Scientist: The target is a nuclear transport factor 2 family protein, with this sequence: MSQSNVDLLKAFSQALNDHDIDKVMSMMTDDCVFHAIAGPDLMGKTFTGQDEVRQALEGAWKNAPDAQWVDGEHYAVEDHGFSETTYKGTTTDGARSEARMIDAFTFRDGKIAVKNAFRKNRPAIS

The starting minibinder is: MSEENVTEEEIEEAERELRQAFRELLTEFPAEELSEVAKDVFFEMIEAMYGEPEDEATELRNLRKAKKYIKKAIEKLREKRKQ

This is the structural model for those sequences.
């Protein structure tokens, strides 16, 4: 049970690193929710449903085409889990980021229902 | 708000200690024993390490509280095994 959700998180992380949007979305529920690391609301910007989440993730890769989530550690117990990774990315204007981050997950029916992202707010790499 | 200045080293040490407690919990107990505590432990750890505290004194207190929470969870699970 928990091991199968850990395997899901490993596959999800690999799909994110491959920038394979179809594979990523296939691992998320129809009514999935993604809470981004930043935005105007208390939870940051929230994207709901397959279409909005797809557009948000594609936008993130477009803004940082080299984005990678490396050195991942994945944990799951029942229908809750999280992944801790090192985010590395260069925005198209040349700004480099490298920061620890965590995604909290809720699972349903062998897929990700909620992805709630948190990233360390660190000074920019010069 | 704190009467004493909190150093970056103190925050880094508190974060390291919190992570160690979390790893101890997850490695010592199988998933079926963790089921009732895992959700709260996950969110407590995330809130302490990735939240937005008002100042460094609050950050340090939050990290230490989260560690205590996890240590209590470990003690409760160990006590349960004695029954």
């Amino acid at each position: 049970m928990s091991q199968s959700n850990v395997d899901l998180l490993k596959a999800f992380s690999q799909a994110l690193n491959d920038h394979d949007i179809d594979k990523v979305m296939s691992m998320m529920t129809d009514d999935c929710v993604f809470h981004a690391i930043a935005g105007p609301d208390l939870m940051g910007k929230t994207f709901t449903g397959q279409d909005e989440v797809r557009q948000a993730l594609e936008g993130a890769w477009k803004n940082a085409p080299d984005a990678q989530w490396v050195d991942g550690e994945h944990y799951a117990v029942e229908d809750h889990g999280f992944s801790e990774t090192t985010y590395k990315g260069t925005t198209t204007d040349g700004a480099r980021s490298e920061a620890r981050m965590i995604d909290a997950f809720t699972f349903r029916d062998g897929k990700i229902a909620v992805k709630n992202a948190f990233r360390k707010n660190r000074p920019a790499i010069s | 708000m704190s009467e004493e200045n909190v150093t970056e080293e103190e925050i880094e040490e508190a974060e390291r200690e919190l992570r160690q407690a979390f790893r101890e919990l997850l490695t010592e107990f199988p998933a079926e024993e963790l089921s009732e505590v895992a959700k709260d432990v996950f969110f407590e750890m995330i809130e302490a390490m990735y939240g937005e505290p008002e100042d460094e004194a609050t950050e340090l207190r939050n990290l230490r509280k989260a560690k205590k929470y996890i240590k209590k969870a470990i003690e409760k699970l160990r006590e349960k095994r004695k029954q």

Every structure and binding outcome we discuss is computed, and none is measured in an experiment.

What happens to the binder with F22A+A38M+K39R+Y50F?

Colleague: Computed binding goes down. In the starting design, our reference, F22 on helix 1 rests against target Y75 and F82, while A38 and K39 on helix 2 meet target V77 and H80, respectively. Binder Y50, also on helix 2, hydrogen-bonds to target E84 and lies against M101, I102, F118, R119 and K120. The mutant has no reliable placement. Losing the ring at 22 or the hydroxyl at 50 could matter, but the edits cannot be judged separately.

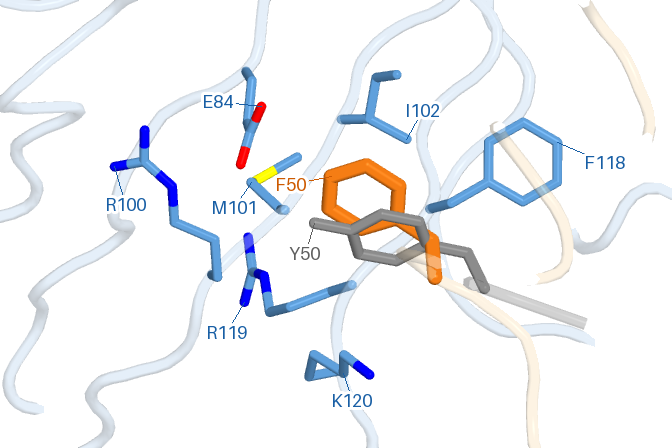
Binder edit Y50F near target E84, I102 and F118, with the old side chain gray, the new one orange and target residues blue. These views use one predicted model apiece and draw its polar contacts as dashes; the description keeps to bonds found in a majority of the models.

Scientist: What about E15I alone, on helix 1?

Colleague: It lowers computed binding. Binder E15 forms a salt bridge with target K120, which isoleucine cannot do. That loss is a plausible cause, though the new pose is too uncertain to read.

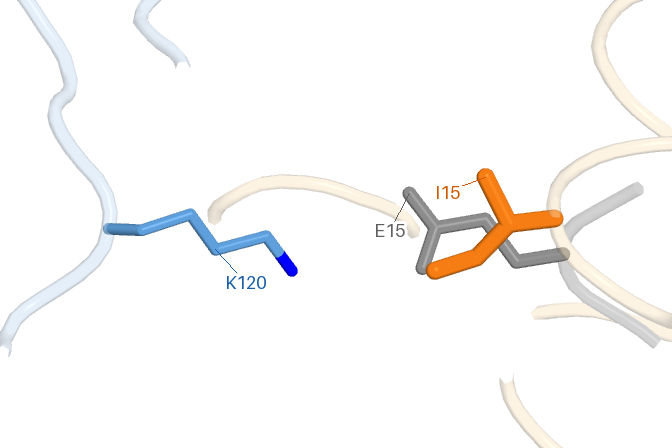
Binder edit E15I beside target K120.

Scientist: And E15A?

Colleague: Computed binding falls here too, with no dependable pose. Both a small and a larger nonpolar side chain do worse than glutamate, suggesting that the trouble is leaving target K120 without this polar partner.

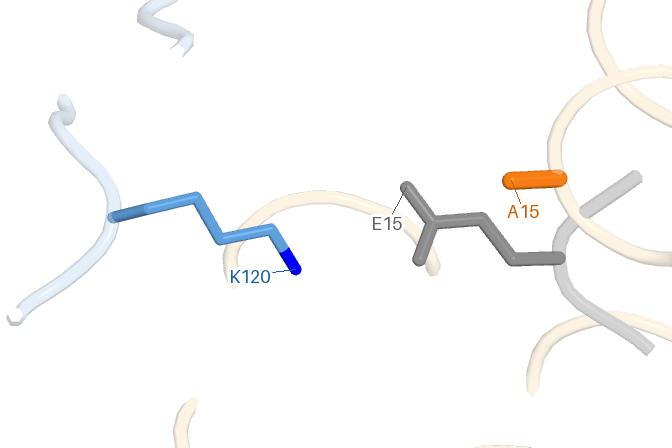
Binder edit E15A beside target K120.

Scientist: How does R19E, a turn along the helix, fare?

Colleague: Predicted binding drops. Binder R19 makes a salt bridge with target E84, although it also sits near the like charge of target R100. Glutamate might suit R100, but it gives up the bridge and could repel E84. That is an inference, since the mutant's position is unresolved.

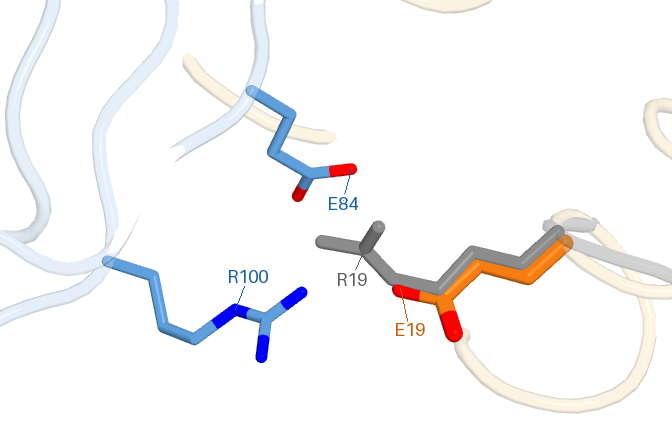
Binder edit R19E, laid onto the reference pose, with target E84 and R100.

Scientist: What does A38R do on helix 2?

Colleague: It takes computed binding down. The small binder alanine fits against target V77. A long, charged arginine probably suits that nonpolar spot poorly, though there is no trustworthy pose to show it.

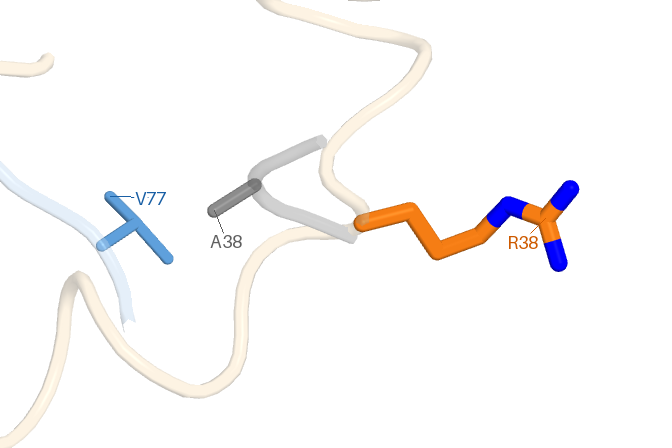
Binder edit A38R next to target V77.

Scientist: And K39P, next door?

Colleague: Computed binding stays about the same, so the reference keeps lysine. Proline lies against target H80 just as lysine does, suggesting that this contact needs no positive charge. Proline often disrupts helices, but no clear penalty appears here.

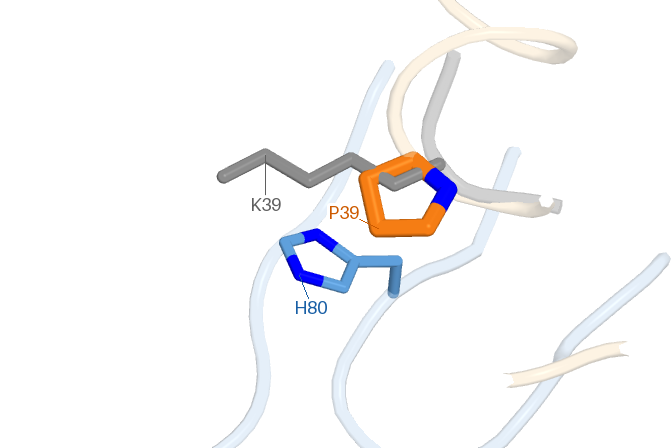
Binder edit K39P next to target H80.

Scientist: Back on helix 1, what comes of E15Y?

Colleague: Predicted binding holds about level, and E15 stays. Tyrosine replaces the salt bridge to target K120 with a hydrogen bond. Taken with isoleucine and alanine, this suggests that the position needs a polar partner for K120, charged or not.

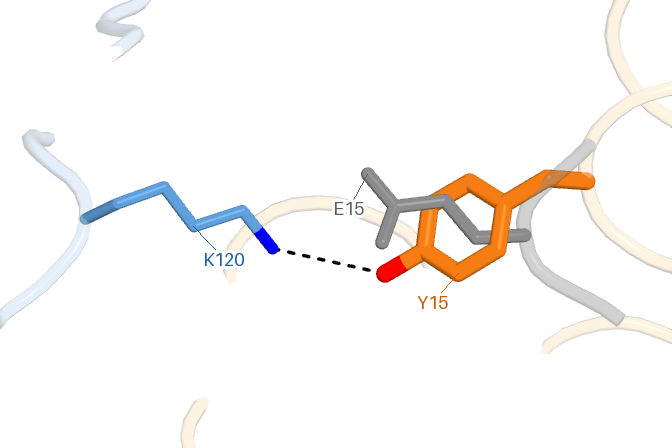
Binder edit E15Y beside target K120.

Scientist: What about E15W+F22Y+R23N+F42Y?

Colleague: Computed binding goes down, and the mutant cannot be placed with confidence. The edits remove the charges that pair binder E15 with target K120 and binder R23 with target E73. They also add hydroxyls to binder F22, which meets target Y75 and F82, and to F42 on helix 2, which covers target H80, G81 and F82. Any of these could contribute.

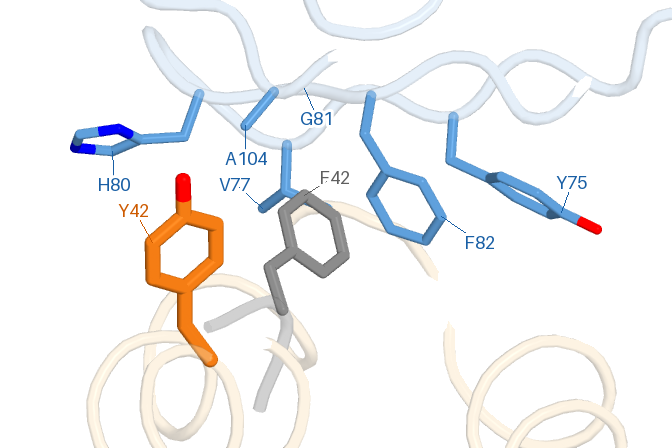
Binder edit F42Y, overlaid on the reference pose, near target V77, H80, G81 and F82.

Scientist: And R23F by itself?

Colleague: That reduces computed binding. Phenylalanine cannot replace the salt bridge from helix 1 to target E73. Its own contacts are uncertain, but a nonpolar ring is probably a poor neighbor for that carboxylate.

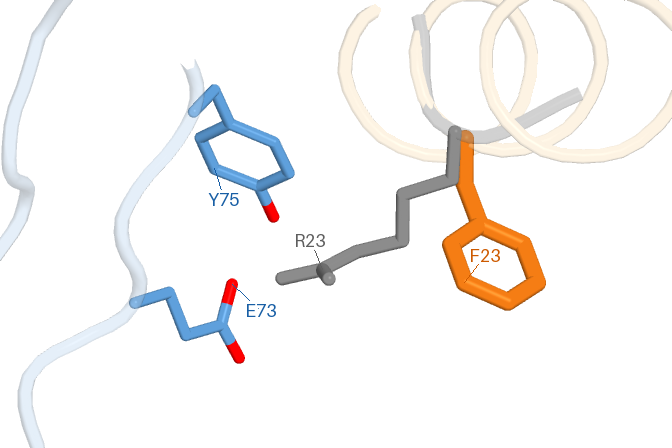
Binder edit R23F, overlaid on the reference pose, with target E73 and Y75.

Scientist: How does M45Y, on helix 2, fare?

Colleague: Computed binding goes up, and this mutant becomes the reference. Methionine touches target F82, whereas tyrosine lies against target E84 and I102 and hydrogen-bonds to E84. A ring tipped with a hydroxyl seems to suit a patch where nonpolar and acidic residues adjoin. The gain comes even though binder F22 loses contact with target Y75, and binder F42 with target G81.

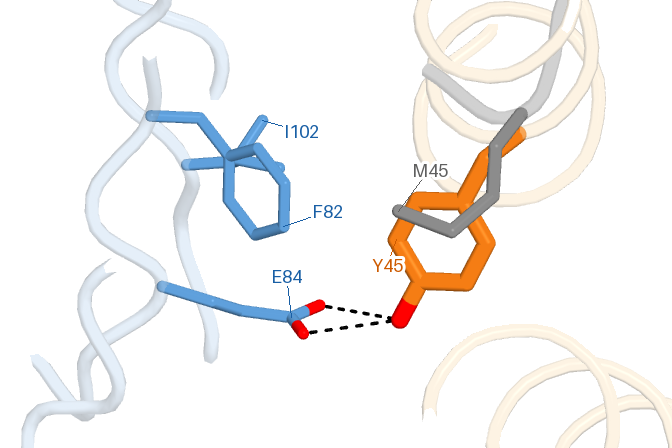
Binder edit M45Y among target F82, E84 and I102.

Scientist: With Y45 in place, what does S35A do?

Colleague: It leaves computed binding essentially unchanged, so S35 stays. Either side chain at this helix 2 position rests against target E78, suggesting that the serine hydroxyl adds little.

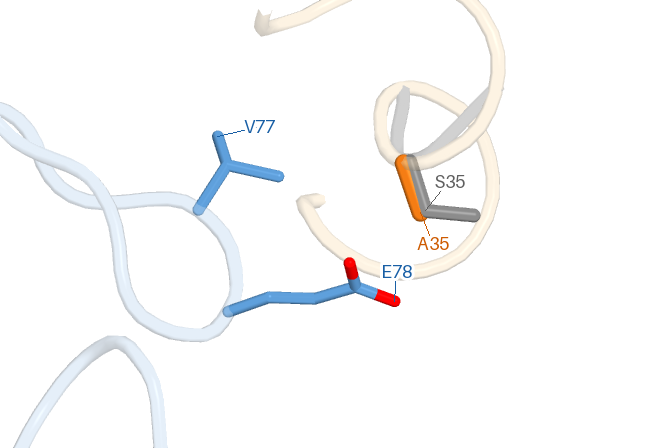
Binder edit S35A near target V77 and E78.

Scientist: And R23M+Y45N+M49F+Y50D?

Colleague: Computed binding falls sharply, and no credible pose emerges. In the reference, binder R23 pairs with target E73, binder M49 has a backbone hydrogen bond to target K120, and both tyrosines hydrogen-bond to target E84 while touching I102. The mutant loses the positive charge and both tyrosine rings, and may put an acid near E84. Stripping the broad contact of Y50 looks costly, but its share is not isolated.

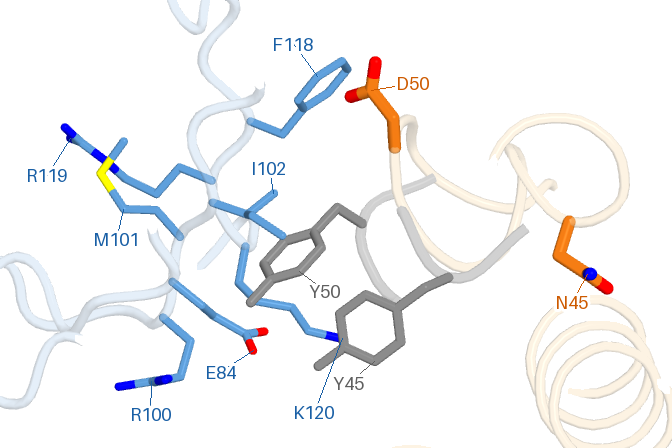
Binder edits Y50D+Y45N, laid onto the reference pose, near target E84, I102, F118 and K120.

Scientist: What comes of A21V+R23K+A31E+A57S?

Colleague: Predicted binding rises, and all four edits enter the reference. On helix 2, binder A31 only grazes target S2 and V77, while glutamate reaches target M1 and S2 and hydrogen-bonds to the backbone of E78. Binder K23 preserves the salt bridge to target E73. Positions 21 on helix 1 and 57 on helix 3 have no lasting target contact before or after. E31 is the most visible explanation, though it cannot take the credit on this evidence.

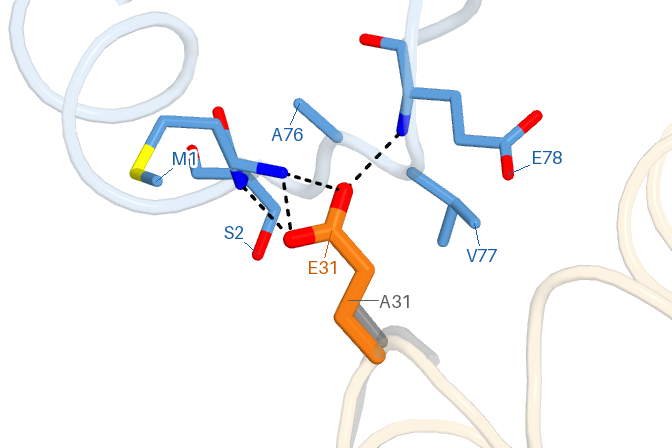
Binder edit A31E with target M1, S2, V77 and E78.

Scientist: What about F22W?

Colleague: Down goes computed binding. Binder F22 sits against target F82, but tryptophan loses that contact and only brushes target E84. Binder L26 also loses target F82 and binder F42 loses target H80, although binder I46 gains F82. The larger ring may unsettle the surrounding packing.

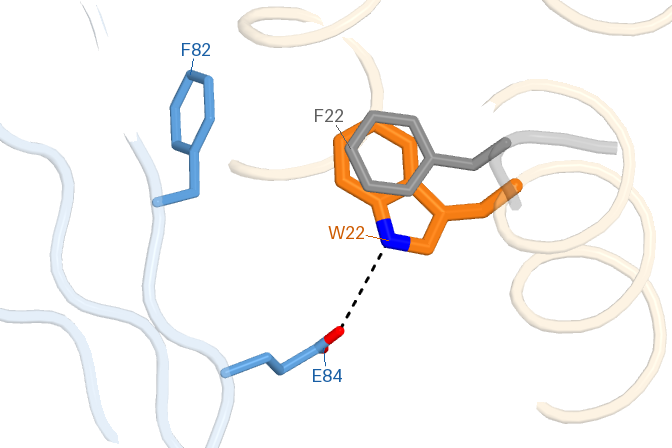
Binder edit F22W near target F82 and E84.

Scientist: And F22L?

Colleague: Computed binding goes up, making this the reference. Leucine keeps the contact with target F82, which binder Y45 now touches too, while binder L26 no longer does. Compared with phenylalanine and tryptophan, a more compact hydrophobic side chain may leave Y45 room to settle.

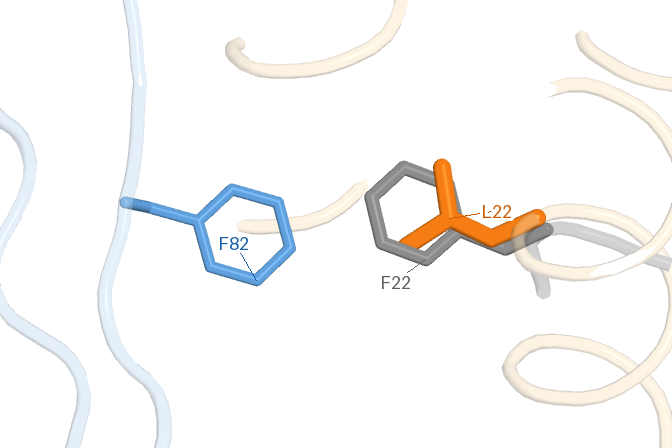
Binder edit F22L against target F82.

Scientist: What does E56A do on helix 3?

Colleague: Computed binding hardly moves, and E56 stays. Neither side chain makes a consistent contact with the target, which fits the lack of effect.

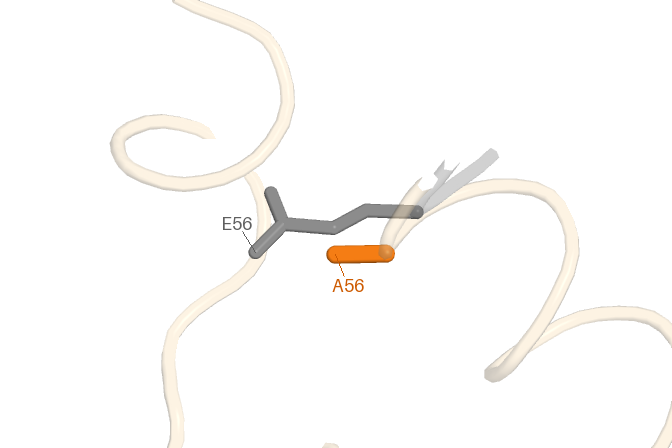
Binder edit E56A, with no target residue near enough to draw.

Scientist: How does K23Q+E31A+K39R+E59R fare?

Colleague: Predicted binding goes down, so the reference stands. Binder Q23 trades the salt bridge with target E73 for hydrogen bonds to E73 and Y75. Binder A31 gives up the hold on target M1 and E78, including the backbone hydrogen bond, and only skims S2 and V77. On helix 3, E59R loses a salt bridge with target R122 and finds no steady replacement. Binder R39 still meets target H80. The lost polar contacts probably matter, but their effects cannot be separated.

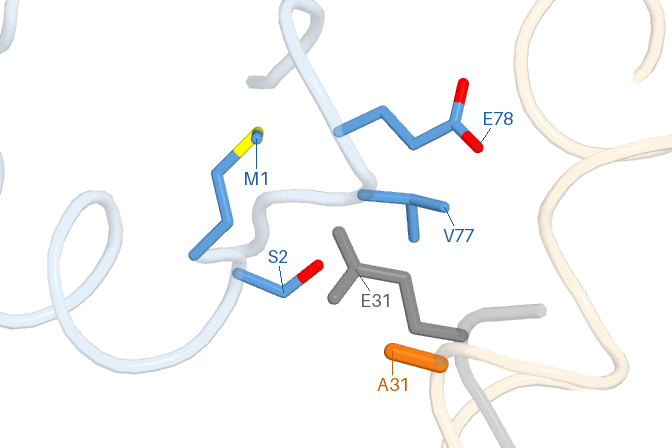
Binder edit E31A with target M1, S2, V77 and E78.

Scientist: Which design is best overall?

Colleague: The one carrying A21V+F22L+R23K+A31E+M45Y+A57S. Its computed binding is far above that of the start, and its interface is predicted with confidence. Its sequence is: MSEENVTEEEIEEAERELRQVLKELLTEFPEEELSEVAKDVFFEYIEAMYGEPEDESTELRNLRKAKKYIKKAIEKLREKRKQ

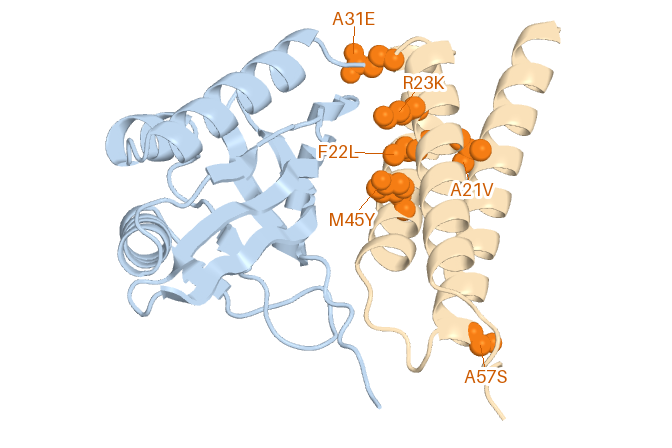
The whole final complex, with the target pale blue, the binder pale orange and side chains that differ from the start as orange spheres.

Scientist: So what does this target want from a binder?

Colleague: The predictions favor a hydrophobic helical face laid across the target's strands. Binder L22, F42 and Y45 gather on target F82, binder L34 and A38 meet target V77, binder L26 meets target Y75, and binder I46 covers target I102 and F118. Tyrosines at 45 and 50 combine packing with hydrogen bonds to target E84. Single edits support tyrosine at 45, leucine at 22 and alanine over arginine at 38, while the case for the others rests on contacts or combined edits.

Around that core, the predictions favor matched polar partners: glutamate or tyrosine at binder 15 for target K120, and a positive charge at 23 for target E73. Less certainly, they favor glutamates at 31 for the target E78 backbone and at 59 for target R122. Binder positions 35, 39 and 56 tolerate the single edits tried.

They argue against alanine or isoleucine at 15, tryptophan at 22, phenylalanine at 23 and arginine at 38, and probably against replacing both tyrosines with short polar residues. Glutamate at 19 is also disfavored in the starting design, although the R19 salt bridge is not among the final contacts.